# A nanobody against the TLDc domain of mouse interferon-induced protein 44

Target sequence: MAMRTRLTWQQEKCLQNYFGGKRFCLLYKASVQKFSHQNLLCTCENQGPTMIVVYSEKCVIGMYLKEGFQGKDVSITIFALQETGFSLCAKGPDSPYLLFHKRKTNDFSILLDEKAVIVSSAICKMLQLTARNNVIPIQECEAFRCE

Starting nanobody, numbered sequentially: EVQLLESGGGEVQPGGSLRLSCAASGFTVSDYSMSWYRQAPGKQREWVSVIFPDGSTGYAESVKGRFTISRDNAKNTLYLQMSSLRAEDTAVYYCVRLEIKGGIAFSGGPHYWGQGTLVTVKP

Predicted starting complex, target first:
């Protein structure tokens, strides 16, 4: 059975335009394949560039892993989309919802078993997120191969 | 060499308080997201709290308002102040340095774990 992404057509198009026309092939959807970090990582192993998207009640938060899960010091781009998905693209390449962020420590943690993401205050400010106690409950998590 | 050594566990009555400590060596505590996890007998390990490098904190709903994570950078030590303890808080508590996979920390990932310290809340 084919899984369908929760991204709207407009959100997907916006992300494709930002990331240079890449296609996003859905690999993992937590509501179908269990809210499990192990299932996510096993499914995305050796898939090359990967995008992970989490869906909360008020926003969509994602990260683009240009080098996938292989690197010790990986480059990621963390971004946020409003529920409508157009605010990201309307703000252009300098949008506060899109940042390129290299990390040795995480300011963003996905706790799939707890159905939550934990974000530092710096990331909340940068992405204009509202988080109770730096915790955002999530309704869905998806991962994509990016080609 | 990374080491995490917990202390401060023990027996306490319901409603009581304890402070757990985690002495870290081999790295600087403030450079990493640091966390507490716990495991009750016969149950899966469960996330309790995190402190990020910028000092912001997060808590599991079951402990919010009762537990406080903090650190002392001069002593390279992580703390968990526990108050209003309940029987369901009985567990082995672990100090954890969160590691990342592709820039993301995951519960149950390949983190650095301490040996654990037992907290028992007597009925």
């Amino acid at each position: 059975m084919a899984m369908r992404t929760r991204l709207t057509w407009q959100q997907e198009k916006c992300l494709q335009n930002y990331f240079g026309g890449k296609r996003f092939c859905l690999l993992y959807k937590a509501s179908v394949q269990k809210f499990s970090h192990q299932n996510l990582l096993c499914t995305c192993e050796n898939q090359g560039p990967t995008m992970i998207v989490v869906y909360s009640e008020k926003c969509v938060i994602g990260m683009y892993l240009k080098e996938g899960f292989q690197g010790k010091d990986v480059s990621i781009t963390i971004f946020a989309l409003q529920e409508t998905g157009f605010s990201l693209c309307a703000k252009g390449p300098d949008s506060p919802y899109l940042l390129f962020h290299k990390r040795k420590t995480n300011d963003f943690s996905i706790l799939l078993d707890e159905k939550a993401v934990i974000v530092s205050s710096a990331i909340c400010k940068m992405l204009q997120l509202t988080a109770r106690n730096n915790v955002i409950p999530i309704q869905e998590c998806e991962a994509f191969r990016c080609e | 060499e990374v080491q995490l050594l917990e202390s401060g566990g023990g027996e306490v009555q319901p409603g009581g308080s304890l402070r757990l400590s985690c002495a870290a060596s081999g790295f600087t505590v403030s450079d990493y997201s640091m966390s507490w996890y716990r495991q009750a007998p016969g149950k899966q390990r469960e996330w309790v709290s995190v402190i990020f490098p910028d000092g912001s904190t997060g808590y599991a709903e079951s402990v919010k308002g009762r537990f406080t994570i903090s650190r002392d950078n001069a002593k390279n030590t992580l703390y968990l102040q526990m108050s209003s303890l309940r029987a369901e808080d009985t567990a082995v508590y672990y100090c954890v340095r969160l590691e990342i996979k592709g820039g993301i920390a995951f519960s149950g990932g390949p983190h650095y774990w301490g040996q654990g310290t037992l907290v028992t809340v007597k009925p």

All structures and binding changes described here were computed, not measured.

## Round 1: Pro53

Arginine was put in place of the binder's Pro53, which grazed target Thr105 and Asn106 from CDR2. The predicted outcome for engagement of the target was essentially no change, and proline stayed. Arginine formed a salt bridge with target Asp73, but a hydrogen bond lost elsewhere may have offset it.

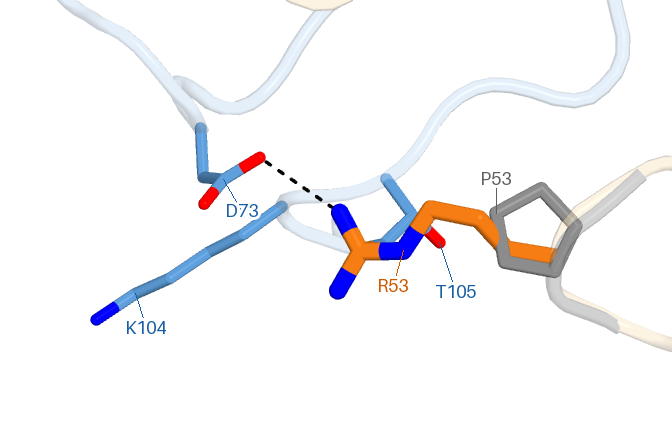
Arginine (orange) in place of Pro53 (gray, old binder overlaid on the new pose), with target Asp73, Lys104 and Thr105 (blue). Dashes in these pictures mark polar contacts in a single prediction; the text follows the consensus of the predictions, so the two can differ.

## Round 2: Ser33

Asparagine took the place of Ser33, a CDR1 residue hydrogen-bonded to target Asn106. This variant was predicted to bind about as well and was set aside. Asparagine bonded to target Ser109 and the backbone of Asn106 and Phe108; the contacts do not explain why this brought no gain.

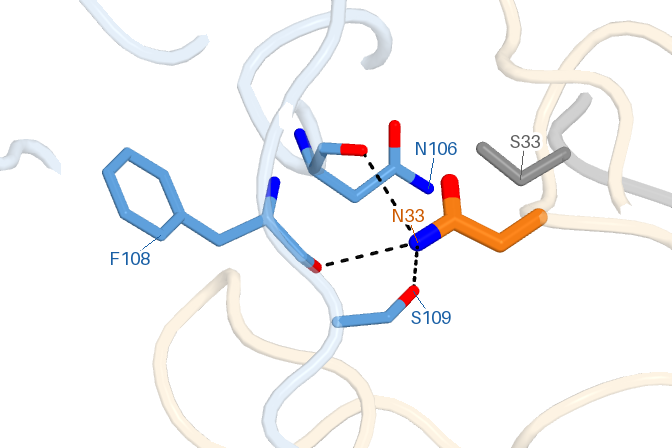
Asparagine in place of Ser33, with target Asn106, Phe108 and Ser109.

## Round 3: Ser33

Phenylalanine was examined in place of the same serine, the partner of target Asn106. Predicted binding was diminished, and serine remained. No reliable pose emerged, leaving the cause unknown.

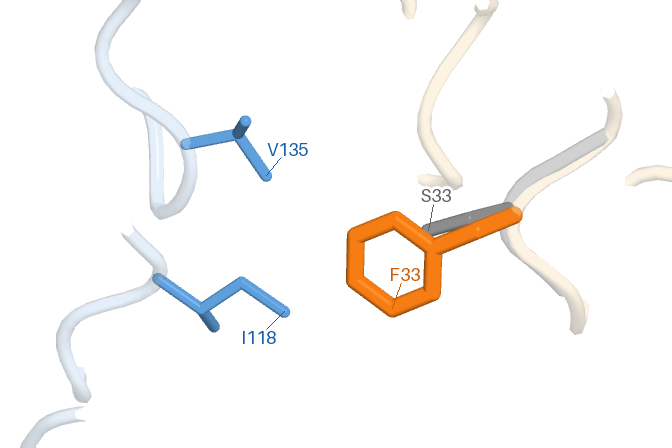
Phenylalanine in place of Ser33, old binder overlaid on the new pose, with target Ile118 and Val135.

## Round 4: Ile100

Threonine went in place of Ile100, which rested against target Asn106 from CDR3. The computed outcome was an improvement, making this the current lead. Threonine kept that contact and hydrogen-bonded to the backbone of target Lys72, while binder Ser107 engaged target Ile110 and Leu111. A small polar side chain probably suited these polar surroundings.

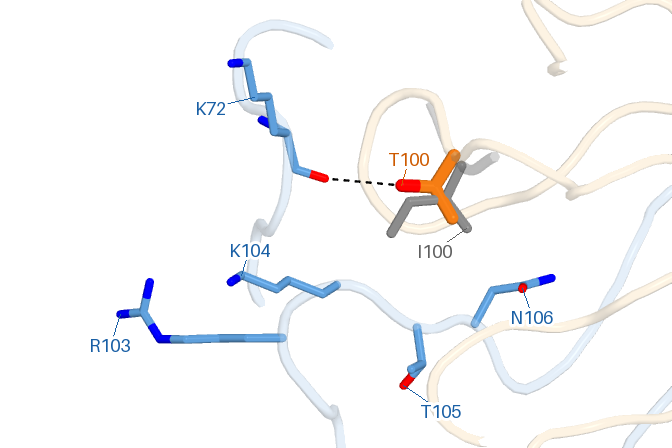
Threonine in place of Ile100, with target Lys72 and Asn106.

## Round 5: Phe52

Serine was put in place of Phe52, whose CDR2 ring lay against target Asp107, Phe108, Ile118, Val119 and Ser120. The variant was predicted to bind worse than the current lead and was dropped. Serine only brushed target Ile118, apparently too small to cover this partly hydrophobic surface.

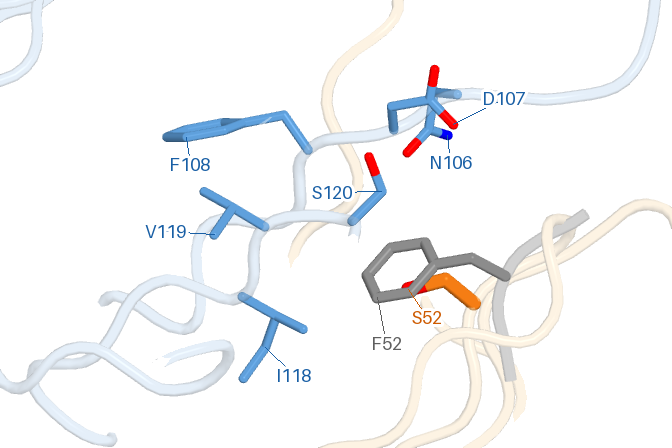
Serine in place of Phe52, with target Asp107, Phe108 and Ile118 to Ser120.

## Round 6: Lys101

Tyrosine was examined in place of Lys101, a CDR3 residue lying against target Leu41 and Phe69. Modelled binding was largely unaffected, so lysine stayed. Tyrosine met the same partners, suggesting that its ring merely stood in for lysine's hydrocarbon stem.

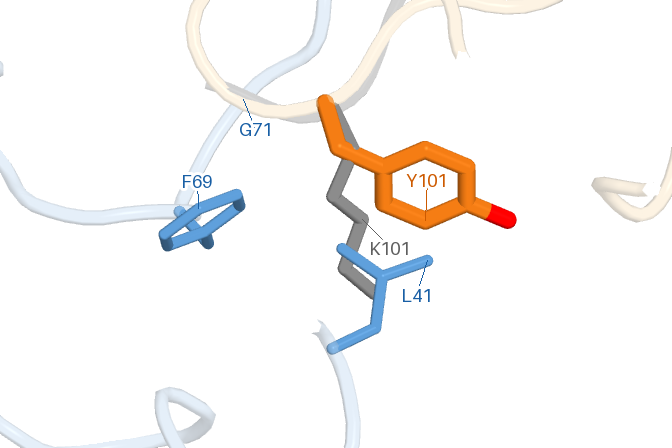
Tyrosine in place of Lys101, with target Leu41, Phe69 and Gly71.

## Round 7: Gly102

Threonine took the place of Gly102 in CDR3, which skimmed target Leu65 and loop residues including Phe69 and Val74. The predicted outcome was no appreciable change, and glycine was retained. Threonine's contacts were also faint. Packing lost by its CDR3 neighbours may have been balanced by gains elsewhere, such as binder Trp47 meeting target Glu114.

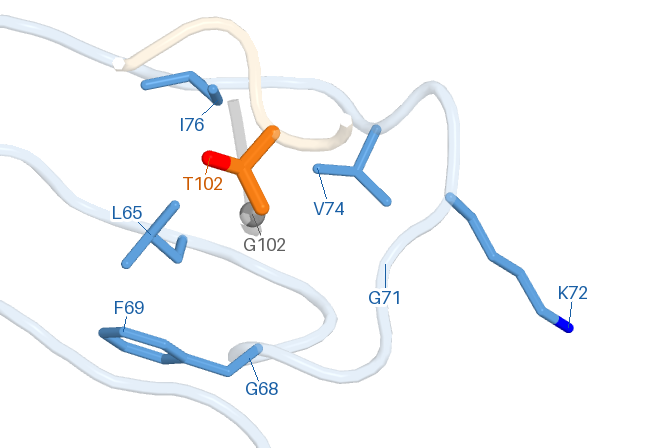
Threonine in place of Gly102, with target Leu65, Phe69, Val74 and Ile76.

## Round 8: Ser33

Aspartate went in place of binder Ser33, then hydrogen-bonded to the side chain and backbone of target Asn106. The variant was predicted to bind worse and was discarded. Aspartate made neither bond, possibly because a carboxylate cannot donate hydrogen bonds and is costly to remove from water.

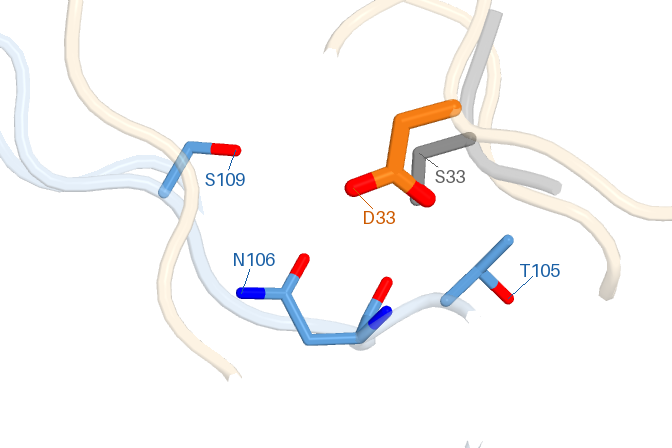
Aspartate in place of Ser33, with target Thr105, Asn106 and Ser109.

## Round 9: Phe52

Lysine was examined in place of binder Phe52, which covered the target patch around Phe108 and Ile118. Predicted binding was greatly diminished, and the current lead stood. There was no dependable pose, but a flexible, charged chain plausibly made a poor substitute for the ring.

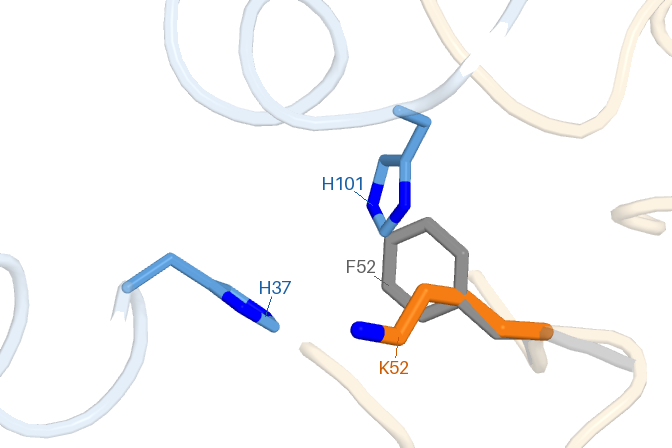
Lysine in place of Phe52, old binder overlaid on the new pose, with target His37 and His101.

## Round 10: Asp54

Tyrosine was put in place of Asp54, which hydrogen-bonded from CDR2 to the backbone of target Ala122. The computed outcome was a loss, so aspartate stayed. Tyrosine engaged target Thr105 instead, while binder Val50 left target Ile118 and binder Ser56 lost its bond to the target's Ser121 backbone. The larger residue may have unseated CDR2.

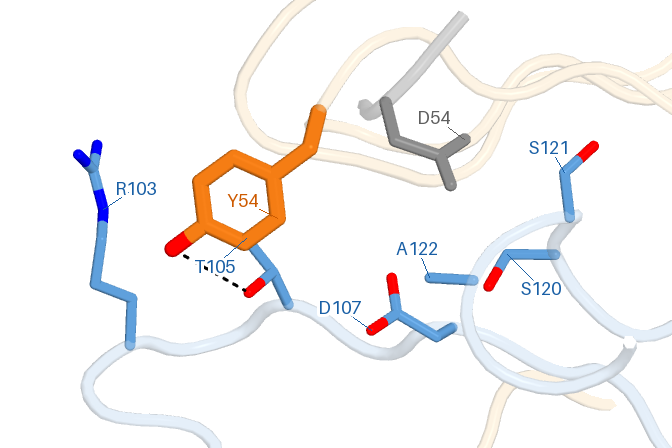
Tyrosine in place of Asp54, with target Thr105, Ser121 and Ala122.

## Round 11: Lys101

Glutamine took the place of binder Lys101, still resting on target Leu41 and Phe69. This variant was predicted to bind better and became the current lead. Glutamine hydrogen-bonded to target His37, and binder Gly102 formed a backbone bond with target Phe69. The neutral amide seemed to supply a polar match that lysine and tyrosine had not.

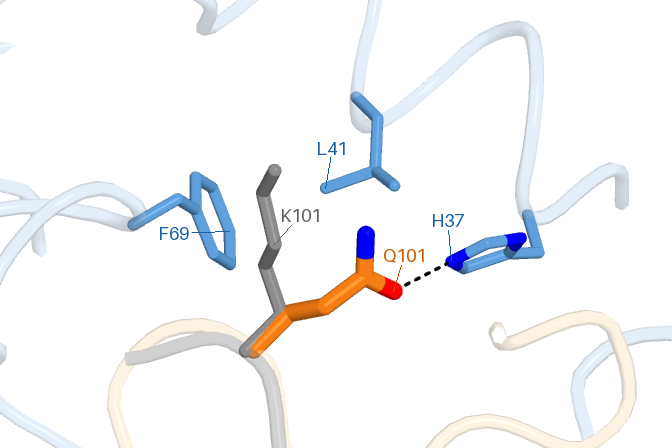
Glutamine in place of Lys101, with target His37, Leu41 and Phe69.

## Round 12: Asp31

Isoleucine was examined in place of Asp31, a CDR1 residue just reaching target Lys104 and Thr105. Predicted binding was essentially unaffected, and the substitution was not kept. Isoleucine only grazed Thr105, so the position was probably too peripheral to matter much.

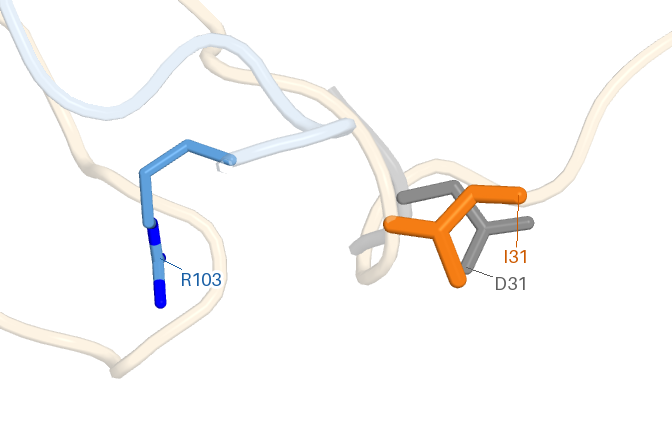
Isoleucine in place of Asp31, with target Arg103.

## Round 13: Thr100

Glutamine went in place of binder Thr100, which by now simply leaned on target Asn106. The modelled outcome was a loss, and threonine remained. Glutamine contacted target Thr105 and Asn106 and bonded to the Lys104 backbone, but binder Gly102 lost its bond to target Phe69. The longer chain may have disturbed the loop.

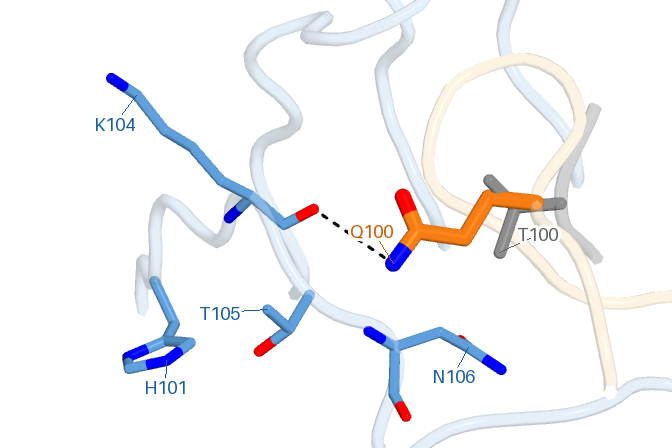
Glutamine in place of Thr100, with target Lys104, Thr105 and Asn106.

## Round 14: Gly108

Serine was put in place of Gly108 in CDR3, whose backbone hydrogen-bonded to target His37. The variant was expected to bind about the same and was not adopted. Serine kept that bond and added packing and hydrogen bonding to the histidine, perhaps cancelled by the loss of the bond between binder Gly102 and target Phe69.

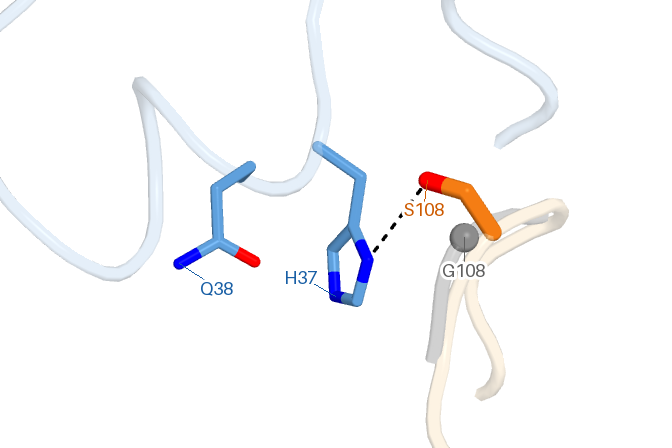
Serine in place of Gly108, with target His37 and Gln38.

## Round 15: Phe52

Serine was examined in place of binder Phe52 again, now alongside Gln101; the ring had touched target Asp107 and Ile118 to Ser120. Predicted binding was sharply diminished, so phenylalanine stayed. Without a trustworthy pose, lost packing was only a likely explanation.

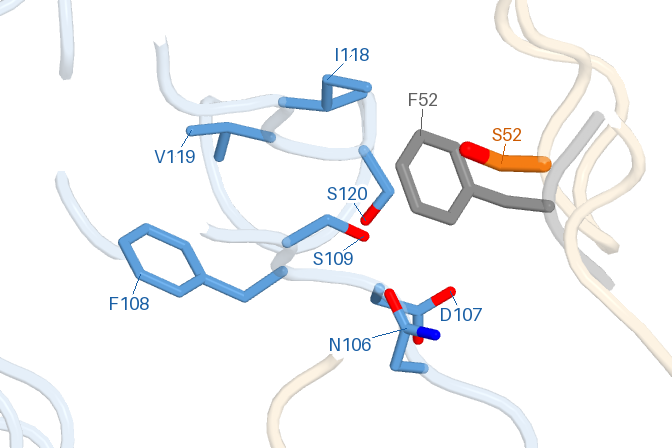
Serine in place of Phe52, with target Asp107 and Ile118 to Ser120.

## Round 16: Tyr59

Leucine took the place of Tyr59 in CDR2, which met target Asn133 through packing and a backbone hydrogen bond. The predicted outcome was no real change, and tyrosine was kept. Leucine bonded to Asn133 backbone to backbone, suggesting that the side chain contributed little.

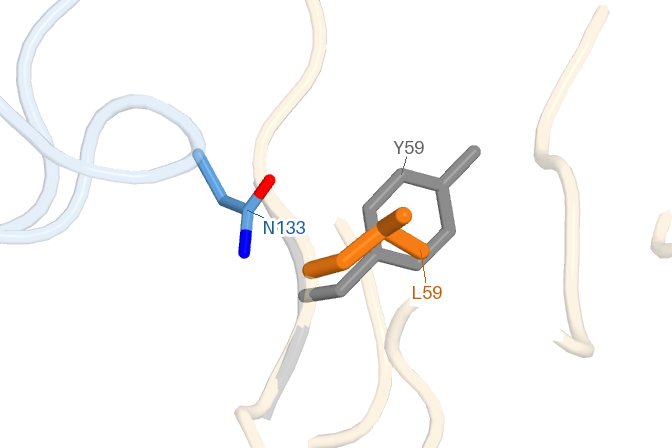
Leucine in place of Tyr59, with target Asn133.

## Round 17: Ser33

Phenylalanine went in place of binder Ser33 again, now alongside Thr100 and Gln101; serine had bonded to the backbone of target Asn106. The variant was predicted to bind far better and became the current lead. The ring settled against target Asn106 and Phe108, and binder Phe52 gained contact with target Phe108 and Ser109, plausibly forming an aromatic cluster. Given the loss in round 3, the benefit apparently depended on one or both CDR3 substitutions.

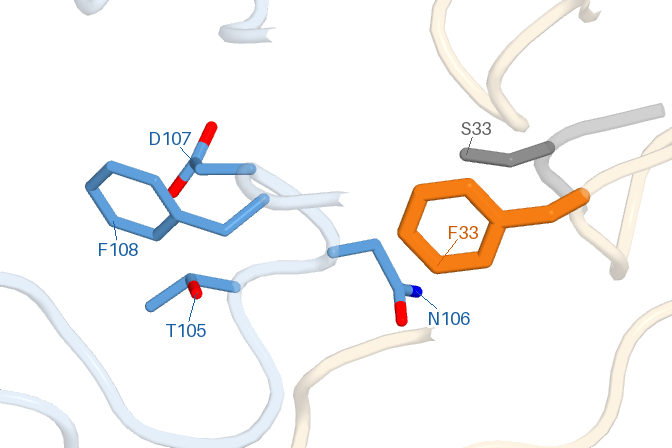
Phenylalanine in place of Ser33, with target Thr105 to Phe108.

## Round 18: Phe52

Lysine was re-examined in place of binder Phe52, which now spanned target Asp107 to Ser109 and Ile118 to Ser120. Computed binding was greatly diminished, and the substitution was rejected. No reliable pose was found; presumably lysine again could not supply the ring's broad packing.

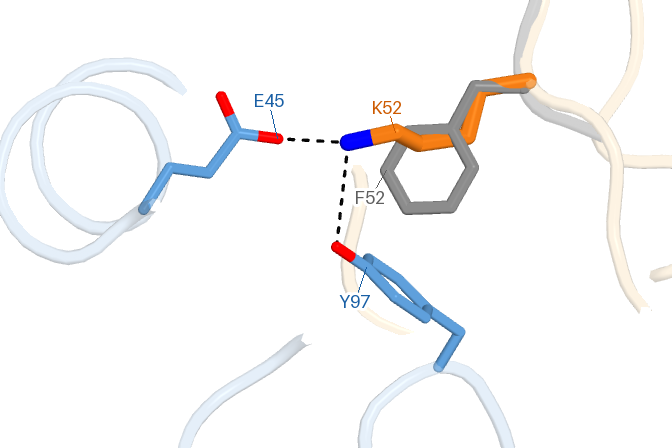
Lysine in place of Phe52, old binder overlaid on the new pose, with target Glu45 and Tyr97.

## Round 19: Phe106

Tyrosine was put in place of Phe106, a CDR3 residue nestled among target His37, Leu40, Phe69 and Ile110. The predicted outcome was a loss, leaving the current lead unchanged. The binder shifted, and tyrosine retained only His37. Its hydroxyl was probably ill suited to this largely nonpolar pocket.

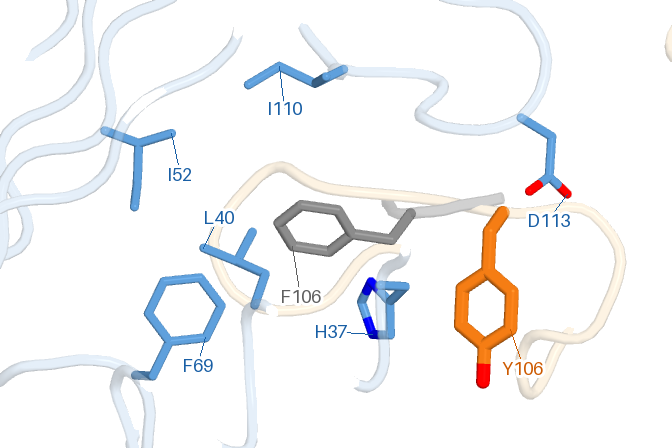
Tyrosine in place of Phe106, with target His37, Leu40, Phe69 and Ile110.

## The resulting design

The best design came from round 17, with phenylalanine in place of Ser33, threonine in place of Ile100 and glutamine in place of Lys101. Its interface was modelled with confidence, and it was predicted to bind far better than the starting nanobody.

Final sequence: EVQLLESGGGEVQPGGSLRLSCAASGFTVSDYFMSWYRQAPGKQREWVSVIFPDGSTGYAESVKGRFTISRDNAKNTLYLQMSSLRAEDTAVYYCVRLETQGGIAFSGGPHYWGQGTLVTVKP

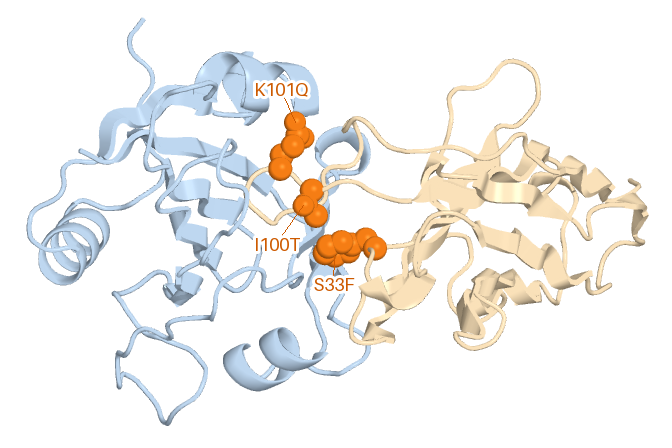
The final complex, with the target pale blue, the binder pale orange and the substituted side chains as orange spheres.

## What the target wants from a binder

The predictions favored phenylalanine at binder position 52, over the target surface around Phe108 and Ile118, and at 106, in the target pocket lined by Leu40, Phe69 and Ile110. They also favored it at 33, against target Asn106 and Phe108, but only in the binder that already carried Thr100 and Gln101. Position 100 did best with a small polar side chain, and 101 with a neutral amide reaching target His37. Backbone bonds from binder Ala105 and Ser107 to the target strand around Ile110 supported the modelled interface, though neither residue was varied.

The predictions disfavored serine or lysine at 52, an added hydroxyl at 106, aspartate at 33, tyrosine at 54 and glutamine at 100. New polar contacts often brought no predicted gain when existing ones were lost along the way.